The starting design is an antibody Fv that sits across loops and neighbouring helices of its target, an MTH865-like family protein.

Target sequence: MSTEAELREEFITAFEDAEYPVTGQMDLVPALPKGPRTKFEAGGVSFSVMELASKLGSHADFPYEDVESLVDDIMDALREEDEI

Starting design: VH: QVQLVQSGAEVKKPGSSVKVSCKASGGSFNFRMVSWVRQAPGQGLEYLGWIKSKRGTTKYNEKFKGRVTITADKSTSTAYMELSSLRSEDTAVYYCARDSFGLNLVEPLAYWGQGTMVTVSS VL: DVVMTQSPLSLPVTLGQPASISCRSSQSLLDKNGRTFLYWFQQRPGQSPRRLIYKGSNRASGVPDRFSGSGSGTDFTLKISRVEAEDVGVYYCMQLKKLPYTFGQGTKLEIK

Modelled complex:
């Protein structure tokens, strides 16, 4: 599984239990088991929740109705910021 | 301030189609989610559907699925709503509405267009 | 579909007196994180709708503090502490929890 595929699966696992619709970044925090200390890691790449929130910024297209559409935009944001 | 300016009133015959435009102006080029709502004369408000312009993703009220098509053109900051197979009960004012932007939160239906009267008569 | 029921449908009020509008949903609008997906809109004669209250009780920008929203789960109230002439219009509640999003029937507020 590629680094991108591993990260995508981690994001889906983390955010599938969020309450939808997700209308802003703060709506995701209750789904995080370690809260702000949650990290996402694959292939030598690591992101904290705060780093992710910073990078998602203007790339987000709230509201999100399901985890797949949310994670698609997270992955696009990381690619556009050259993080993966 | 963001303004939503809609196309002018239309008179249509039953069985035809109408396409209403909604242009964002006076603000950010960032045209994200647009909703469409209608109001028949003397009646309440009815939600039609939305578009998210980044990917062109749409959702429709199932009542109108198959007759309503919502599109967007990011380059002109314009959304469109097309309603086909028009009937007399489709006579209404059609509104577009857009969410506000916040740092961490989008609040729905913050800005409304002026409305477009569509009259369907033989 | 989530059915939104407003009462009263017609509300004549004397200037300076309070007004209260009820909205009931057929399903709870509260999620497990405490968010409430109930919104109030005002439509003055001849104008587009204007958002008054978002997420149950939060006043939108530019809305006078004489407007307040309250309620729980399925039962919601919009209050105007002292009605002014500019408050004439139709008031709608709306749920944004479940597609299709739905409005109440509207409450027409008039000065008597």
């Amino acid at each position: 599984m590629s680094t991108e595929a591993e990260l995508r699966e981690e994001f889906i696992t983390a955010f599938e239990d969020a309450e939808y619709p997700v209308t802003g970044q703060m709506d995701l925090v209750p789904a995080l088991p370690k809260g702000p200390r949650t990290k996402f890691e694959a292939g030598g790449v690591s992101f904290s929740v705060m780093e992710l929130a910073s990078k998602l910024g203007s790339h987000a297209d709230f509201p999100y109705e399901d985890v797949e559409s949310l994670v698609d935009d997270i992955m696009d944001a990381l690619r556009e910021e050259d993080e993966i | 301030q963001v303004q939503l300016v809609q196309s002018g009133a239309e008179v249509k015959k039953p069985g035809s189609s109408v396409k209403v435009s909604c242009k964002a102006s006076g603000g950010s080029f960032n045209f994200r989610m647009v909703s469409w709502v209608r109001q028949a004369p003397g009646q309440g408000l009815e939600y039609l559907g939305w578009i998210k312009s980044k990917r062109g993703t749409t959702k429709y009220n199932e009542k109108f699925k198959g007759r309503v098509t919502i599109t967007a053109d990011k380059s002109t900051s314009t959304a469109y709503m097309e309603l086909s197979s028009l009937r007399s009960e489709d006579t209404a004012v059609y509104y577009c509405a857009r969410d506000s932007f916040g740092l961490n939160l989008v609040e729905p239906l913050a800005y409304w267009g002026q409305g477009t009267m569509v009259t369907v008569s033989s | 579909d989530v059915v939104m029921t407003q009462s009263p449908l017609s509300l004549p009020v004397t200037l300076g007196q309070p007004a209260s509008i009820s909205c009931r949903s057929s399903q709870s609008l509260l999620d497990k994180n405490g968010r409430t997906f109930l919104y109030w809109f005002q439509q003055r004669p001849g104008q587009s709708p204007r958002r008054l209250i978002y997420k149950g009780s939060n006043r939108a920008s530019g809305v006078p503090d004489r407007f307040s929203g309250s309620g729980s789960g399925t039962d919601f109230t919009l209050k105007i502490s002292r009605v002014e002439a500019e408050d004439v219009g139709v008031y709608y509640c709306m749920q944004l929890k479940k597609l299709p999003y739905t409005f109440g029937q509207g409450t027409k507020l008039e000065i008597k």

Numbering is sequential along each chain, and binder residues are marked heavy or light. CDR-L1 covers target Glu19, Pro21, Asp27 and Pro30, while the heavy chain meets the target's His59 to Glu65 stretch and an acidic helix bearing Asp72, Asp73 and Asp76. All structures and binding outcomes here come from prediction, and none is measured. The starting design is the first reference, and each improvement replaces it.

## Variant 1

Light p.Arg35Gln replaces an arginine that salt-bridges target Asp27 and hydrogen-bonds to the target backbone at Glu19 and Pro21. Computed binding goes down. The model cannot place this variant reliably, so blaming the lost charge is only an inference.

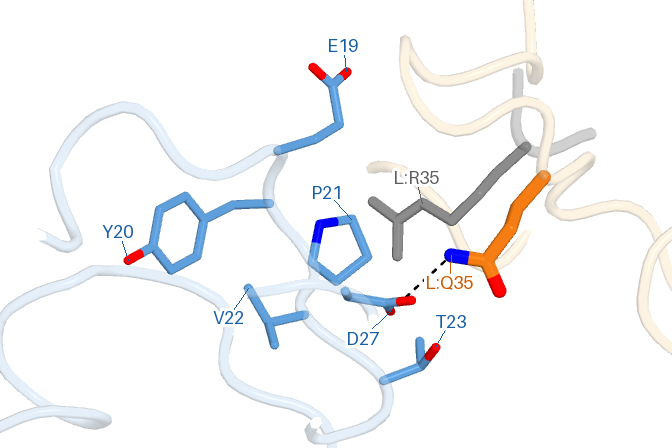
Light p.Arg35Gln near target Glu19, Pro21 and Asp27, with the old side chain gray, the new one orange and target residues blue. Throughout, dashed lines are the polar contacts of just the one model drawn; the discussion ignores those that don't recur across predictions.

## Variant 2

Heavy p.Leu105Gly and light p.Leu96Phe change two leucines with no consistent target contact. The modelled interaction gets much stronger, and both mutations enter the reference. Heavy Gly105 grazes target Thr23 and Gly24, light Phe96 grazes target Pro21, Thr23 and Pro63, and heavy Val106 gains contact with target Pro63. CDR-H3 may settle better, but neither mutation can be credited separately.

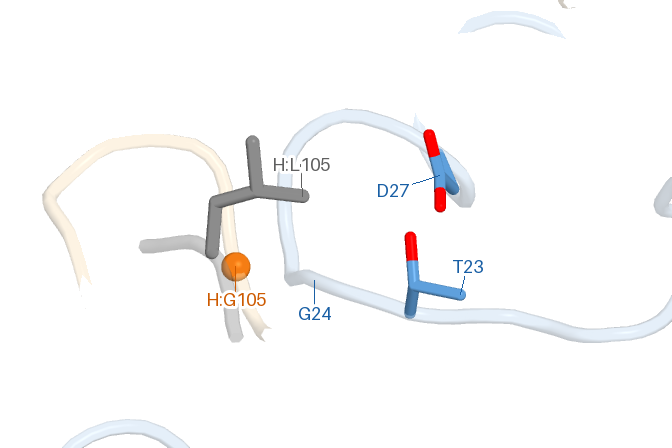
Heavy p.Leu105Gly beside target Thr23, Gly24 and Asp27.

## Variant 3

Light p.Arg35Trp puts a large aromatic where arginine holds target Asp27 and the nearby backbone. The calculation strongly disfavors it. No trustworthy structure emerges, though tryptophan plausibly cannot supply arginine's charge or multiple hydrogen bonds.

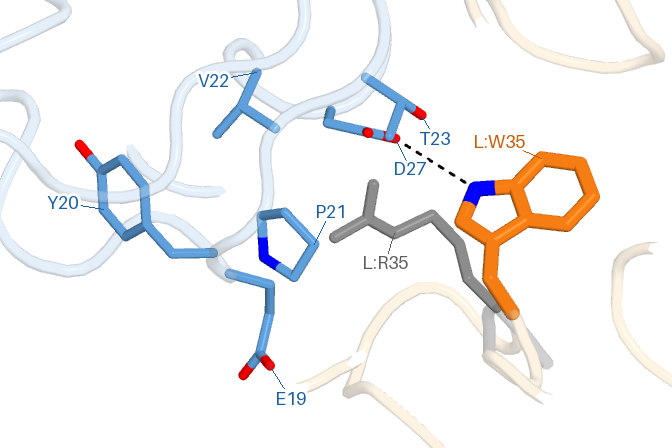
Light p.Arg35Trp with target Glu19 to Thr23 and Asp27.

## Variant 4

Light p.Asp31Thr removes a negative charge beside target Glu19, and light p.Phe37Tyr adds a hydroxyl to the ring lying on target Pro21. Computed binding drops sharply. Light Thr31 still touches target Glu19, and light Tyr37 bonds to target Pro21's backbone. However, light Arg35 loses its bonds to the target backbone and light Lys32 its salt bridge to target Glu19, suggesting a disturbed CDR-L1.

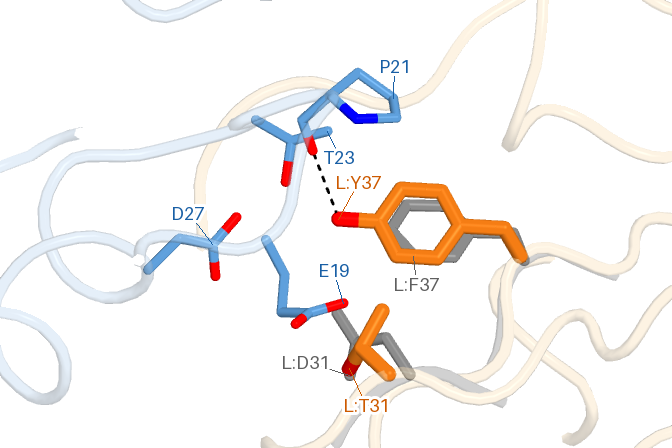
Light p.Asp31Thr and p.Phe37Tyr around target Glu19 and Pro21.

## Variant 5

Light p.Asn33Val alters a residue resting against target Glu19 and Pro30. This is predicted to be harmful. Valine keeps both contacts, but light Lys32 loses its salt bridge, perhaps because the branched side chain shifts the loop.

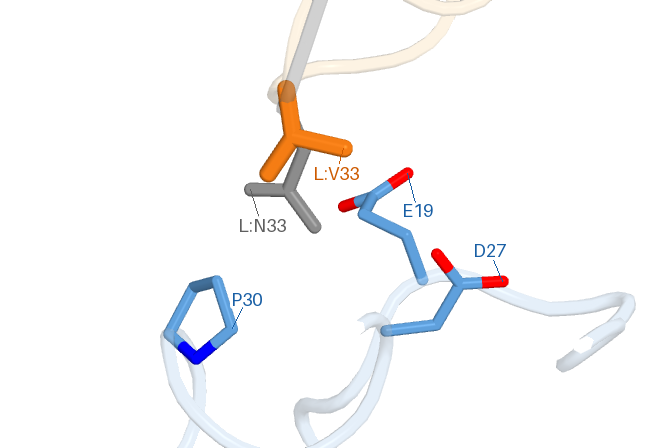
Light p.Asn33Val near target Glu19, Asp27 and Pro30.

## Variant 6

Light p.Leu99Asn swaps out a leucine lying against target Glu65. Computed binding goes up, and the mutation is carried forward. Asparagine hydrogen-bonds to that glutamate, whose carboxylate probably prefers an amide donor to a hydrocarbon neighbour.

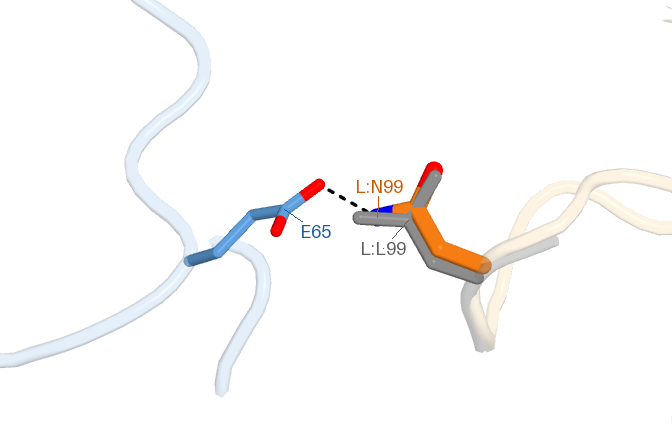
Light p.Leu99Asn beside target Glu65.

## Variant 7

Heavy p.Gly105Pro replaces the glycine skimming target Thr23 and Gly24. The modelled interaction gets much weaker. Proline presses on target Thr23, but heavy Val106 loses its packing against target Thr23 and Pro63. The rigid ring likely prevents the backbone shape that seats this valine.

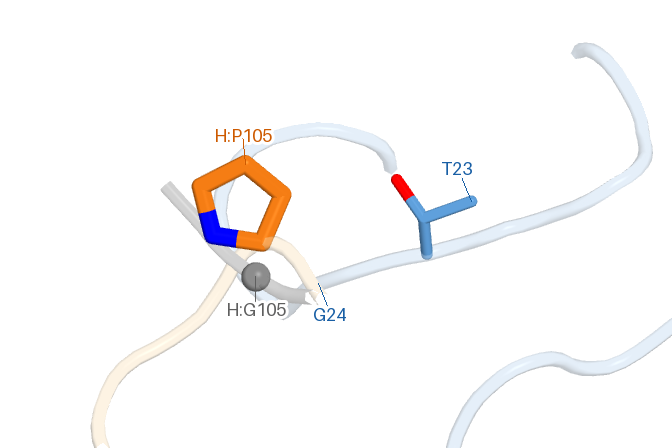
Heavy p.Gly105Pro next to target Thr23 and Gly24.

## Variant 8

Heavy p.Arg32Gly removes a side chain that only brushes target Asp61 in the reference. The calculation favors it, making this the new reference. The glycine backbone hydrogen-bonds to target Asp61, heavy Phe31 meets target Ala60, and light Lys32 and Lys55 gain bonds to the target at Asp17 and Thr23, respectively. Glycine may let CDR-H1 approach more closely.

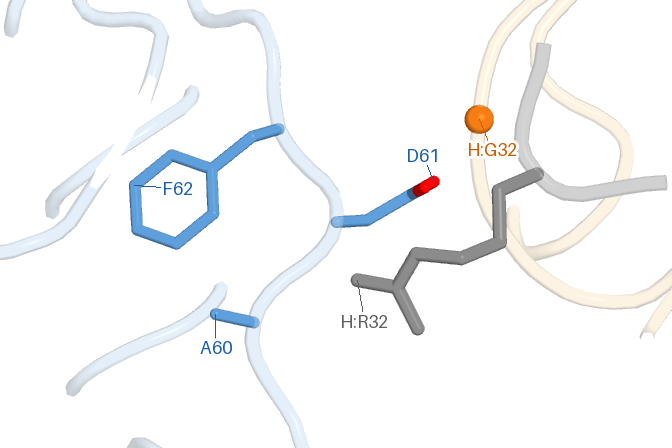
Heavy p.Arg32Gly with target Ala60, Asp61 and Phe62.

## Variant 9

Heavy p.Val106Leu enlarges a residue nestled against target Thr23, Phe62 and Pro63, while light p.Phe37Tyr changes the ring on target Pro21. Together they lower computed binding. Both keep their contacts, but heavy Phe31 and Gly32 lose contacts at target Ala60 and Asp61. Extra bulk at either site might nudge the binder.

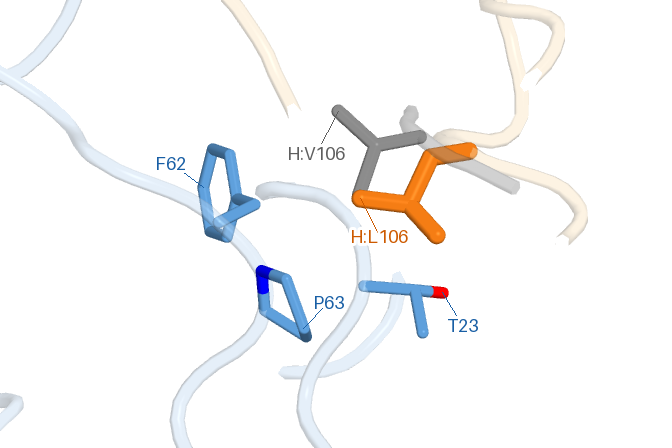
Heavy p.Val106Leu among target Thr23, Phe62 and Pro63.

## Variant 10

Heavy p.Arg55Gly removes the arginine bridging target Asp73 and Asp76, and light p.Phe96Glu replaces a ring loosely touching target Pro21, Thr23 and Pro63. The pair is disfavored by the calculation. Heavy Gly55 offers just a backbone bond to target Asp61, and light Glu96 grazes target Pro21. Losing salt bridges and adding an acid could both hurt against this acidic target.

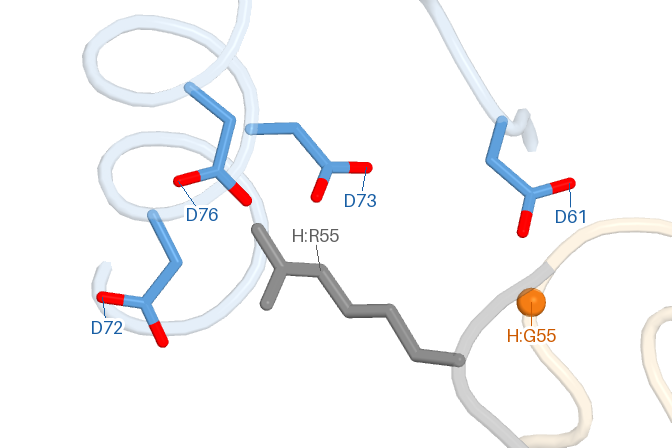
Heavy p.Arg55Gly near target Asp61, Asp72, Asp73 and Asp76.

## Variant 11

Heavy p.Trp50Leu and light p.Lys55Pro replace hydrogen-bond donors to target Glu65 and Thr23, respectively. The combination is predicted to be very harmful. Neither new residue keeps a lasting target contact, probably because both are smaller and nonpolar, though their effects cannot be separated.

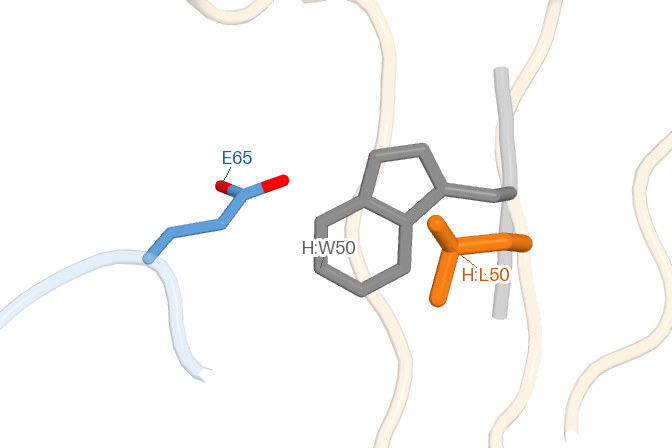
Heavy p.Trp50Leu beside target Glu65.

## Variant 12

Heavy p.Lys52Leu changes the lysine bonded to the target backbone at Asp61 and Pro63. Computed binding falls steeply. Leucine still leans on target Asp61 but has no amine to offer the backbone carbonyls, which is the likely cost.

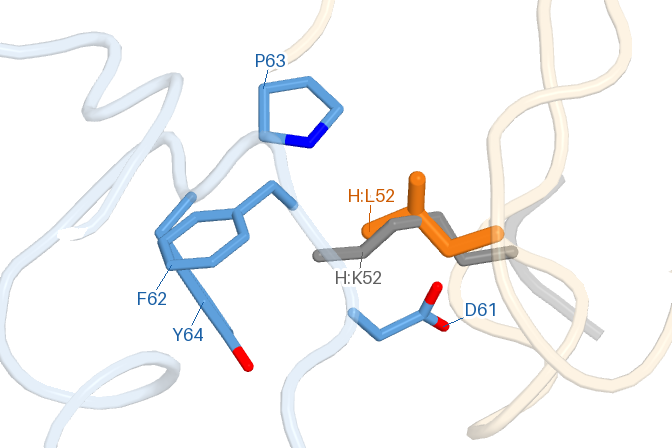
Heavy p.Lys52Leu along target Asp61 to Tyr64.

## Variant 13

Light p.Arg35Gln is now made in the current reference, where arginine still engages target Glu19, Pro21 and Asp27. The modelled interaction gets weaker. Glutamine hydrogen-bonds to target Asp27, apparently too little to replace a salt bridge plus backbone bonds.

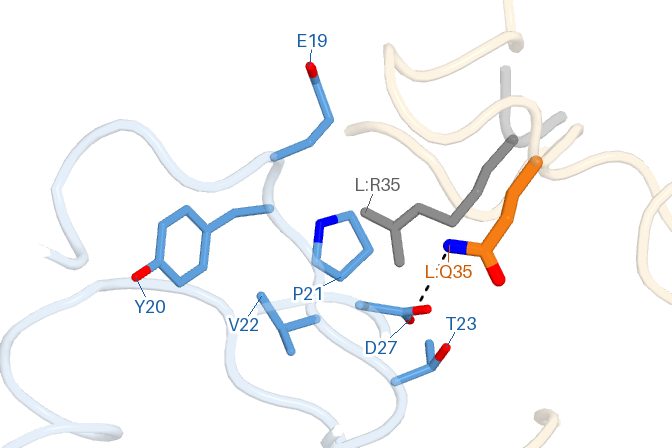
Light p.Arg35Gln facing target Glu19, Pro21 and Asp27.

## Variant 14

Light p.Arg35Ile makes the same partner of target Asp27 hydrophobic. Computed binding declines. Isoleucine touches the aspartate without bonding to it, and a new salt bridge from light Lys97 to target Glu19 seems not to compensate.

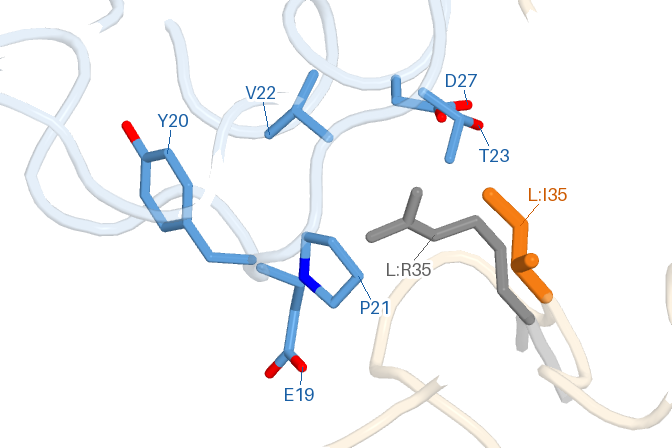
Light p.Arg35Ile near target Glu19, Pro21 and Asp27.

## Variant 15

Heavy p.Phe31Val and light p.Phe37Lys remove rings covering target His59 to Asp61 and target Pro21, respectively. The calculation heavily disfavors this variant. Heavy Val31 hardly reaches the target, light Lys37 trades packing for a bond to target Pro21's backbone, and light Lys32 loses its salt bridge. Either missing ring could be responsible.

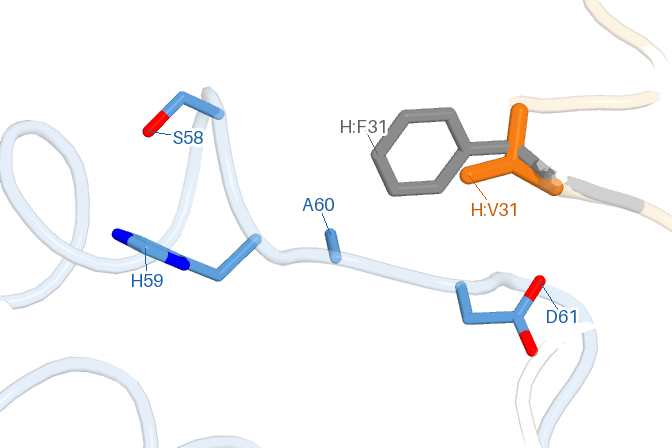
Heavy p.Phe31Val alongside target Ser58 to Asp61.

## Variant 16

Heavy p.Arg55Phe replaces the arginine on target Asp72, Asp73 and Asp76, and heavy p.Asn104Gly trims a residue brushing target Thr23 and Gly24. The modelled interaction weakens. Heavy Phe55 lies on target His59 and Asp61 instead, while heavy Gly104 stays in marginal contact. As in variant 10, the lost salt bridges are a plausible but unisolated cause.

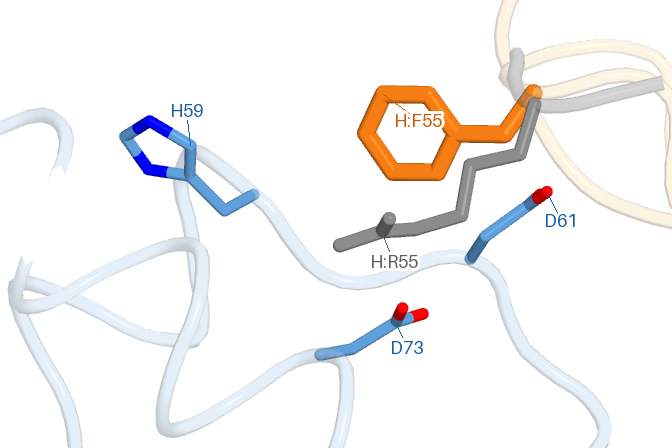
Heavy p.Arg55Phe near target His59, Asp61 and Asp73, with the old binder laid onto the new pose.

## Variant 17

Light p.Tyr101Phe removes a hydroxyl bonded to target Glu65. It is predicted to be harmless, with no clear gain, so the reference keeps tyrosine. Phenylalanine only skims the glutamate, for which heavy Trp50 and light Asn99 may be partners enough.

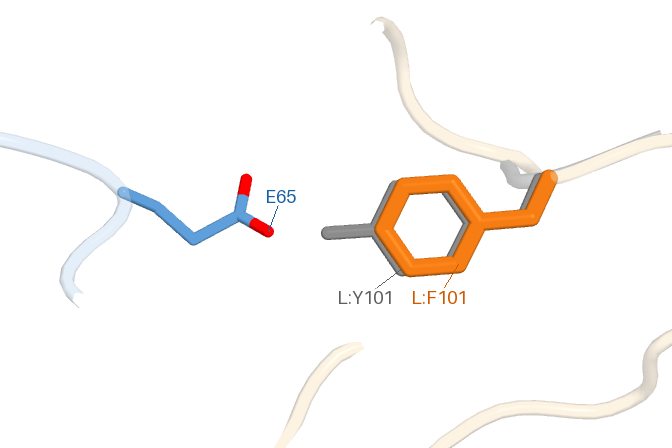
Light p.Tyr101Phe next to target Glu65.

## Variant 18

Light p.Asp31Thr, this time alone, neutralizes the acid beside target Glu19. Computed binding goes down a long way, so this mutation could account for variant 4 as well. Threonine still touches the glutamate, and the local contacts do not explain the result. Heavy Phe31 and Gly32 lose contacts elsewhere, hinting at a shifted pose.

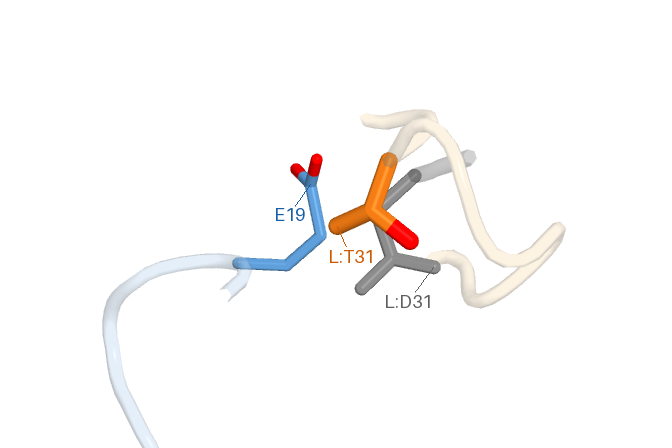
Light p.Asp31Thr beside target Glu19.

## The resulting design

The best design is variant 8, which carries heavy p.Arg32Gly and p.Leu105Gly with light p.Leu96Phe and p.Leu99Asn. Its computed binding is far stronger than that of the start, and its interface is confidently predicted.

Final design: VH: QVQLVQSGAEVKKPGSSVKVSCKASGGSFNFGMVSWVRQAPGQGLEYLGWIKSKRGTTKYNEKFKGRVTITADKSTSTAYMELSSLRSEDTAVYYCARDSFGLNGVEPLAYWGQGTMVTVSS VL: DVVMTQSPLSLPVTLGQPASISCRSSQSLLDKNGRTFLYWFQQRPGQSPRRLIYKGSNRASGVPDRFSGSGSGTDFTLKISRVEAEDVGVYYCMQFKKNPYTFGQGTKLEIK

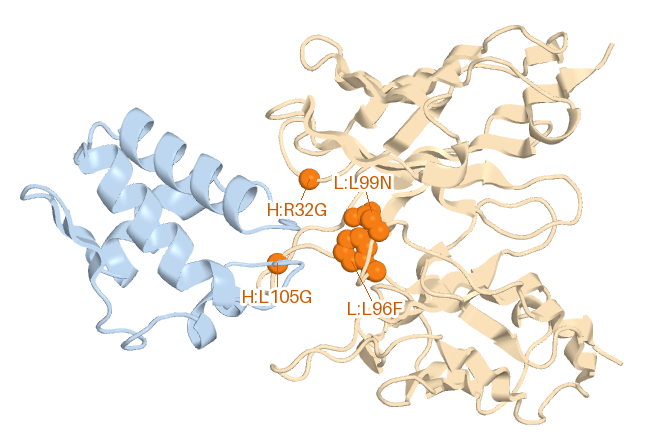
The whole final complex, with the target pale blue, the binder pale orange and side chains that differ from the start as orange spheres.

For this target, the predictions favor long, positive side chains that reach carboxylates and backbone carbonyls. The clearest cases are light Arg35, at target Glu19, Pro21 and Asp27, and heavy Lys52, at target Asp61 and Pro63. Target Glu65 is better matched by asparagine than leucine at light 99, although the hydroxyl of light Tyr101 appears optional. Paired mutations more tentatively support keeping heavy Arg55 on the acidic helix, valine at heavy 106, and the rings of heavy Phe31, heavy Trp50 and light Phe37.

Positive charge is not favored everywhere: glycine outperforms arginine at heavy 32, where the backbone makes the contact. Glycine is also favored at heavy 105, together with light Phe96. The calculations argue against proline at heavy 105, valine at light 33, the neutral replacements tried for light Arg35 and heavy Lys52, and threonine in place of light Asp31, even though that aspartate sits beside a like charge.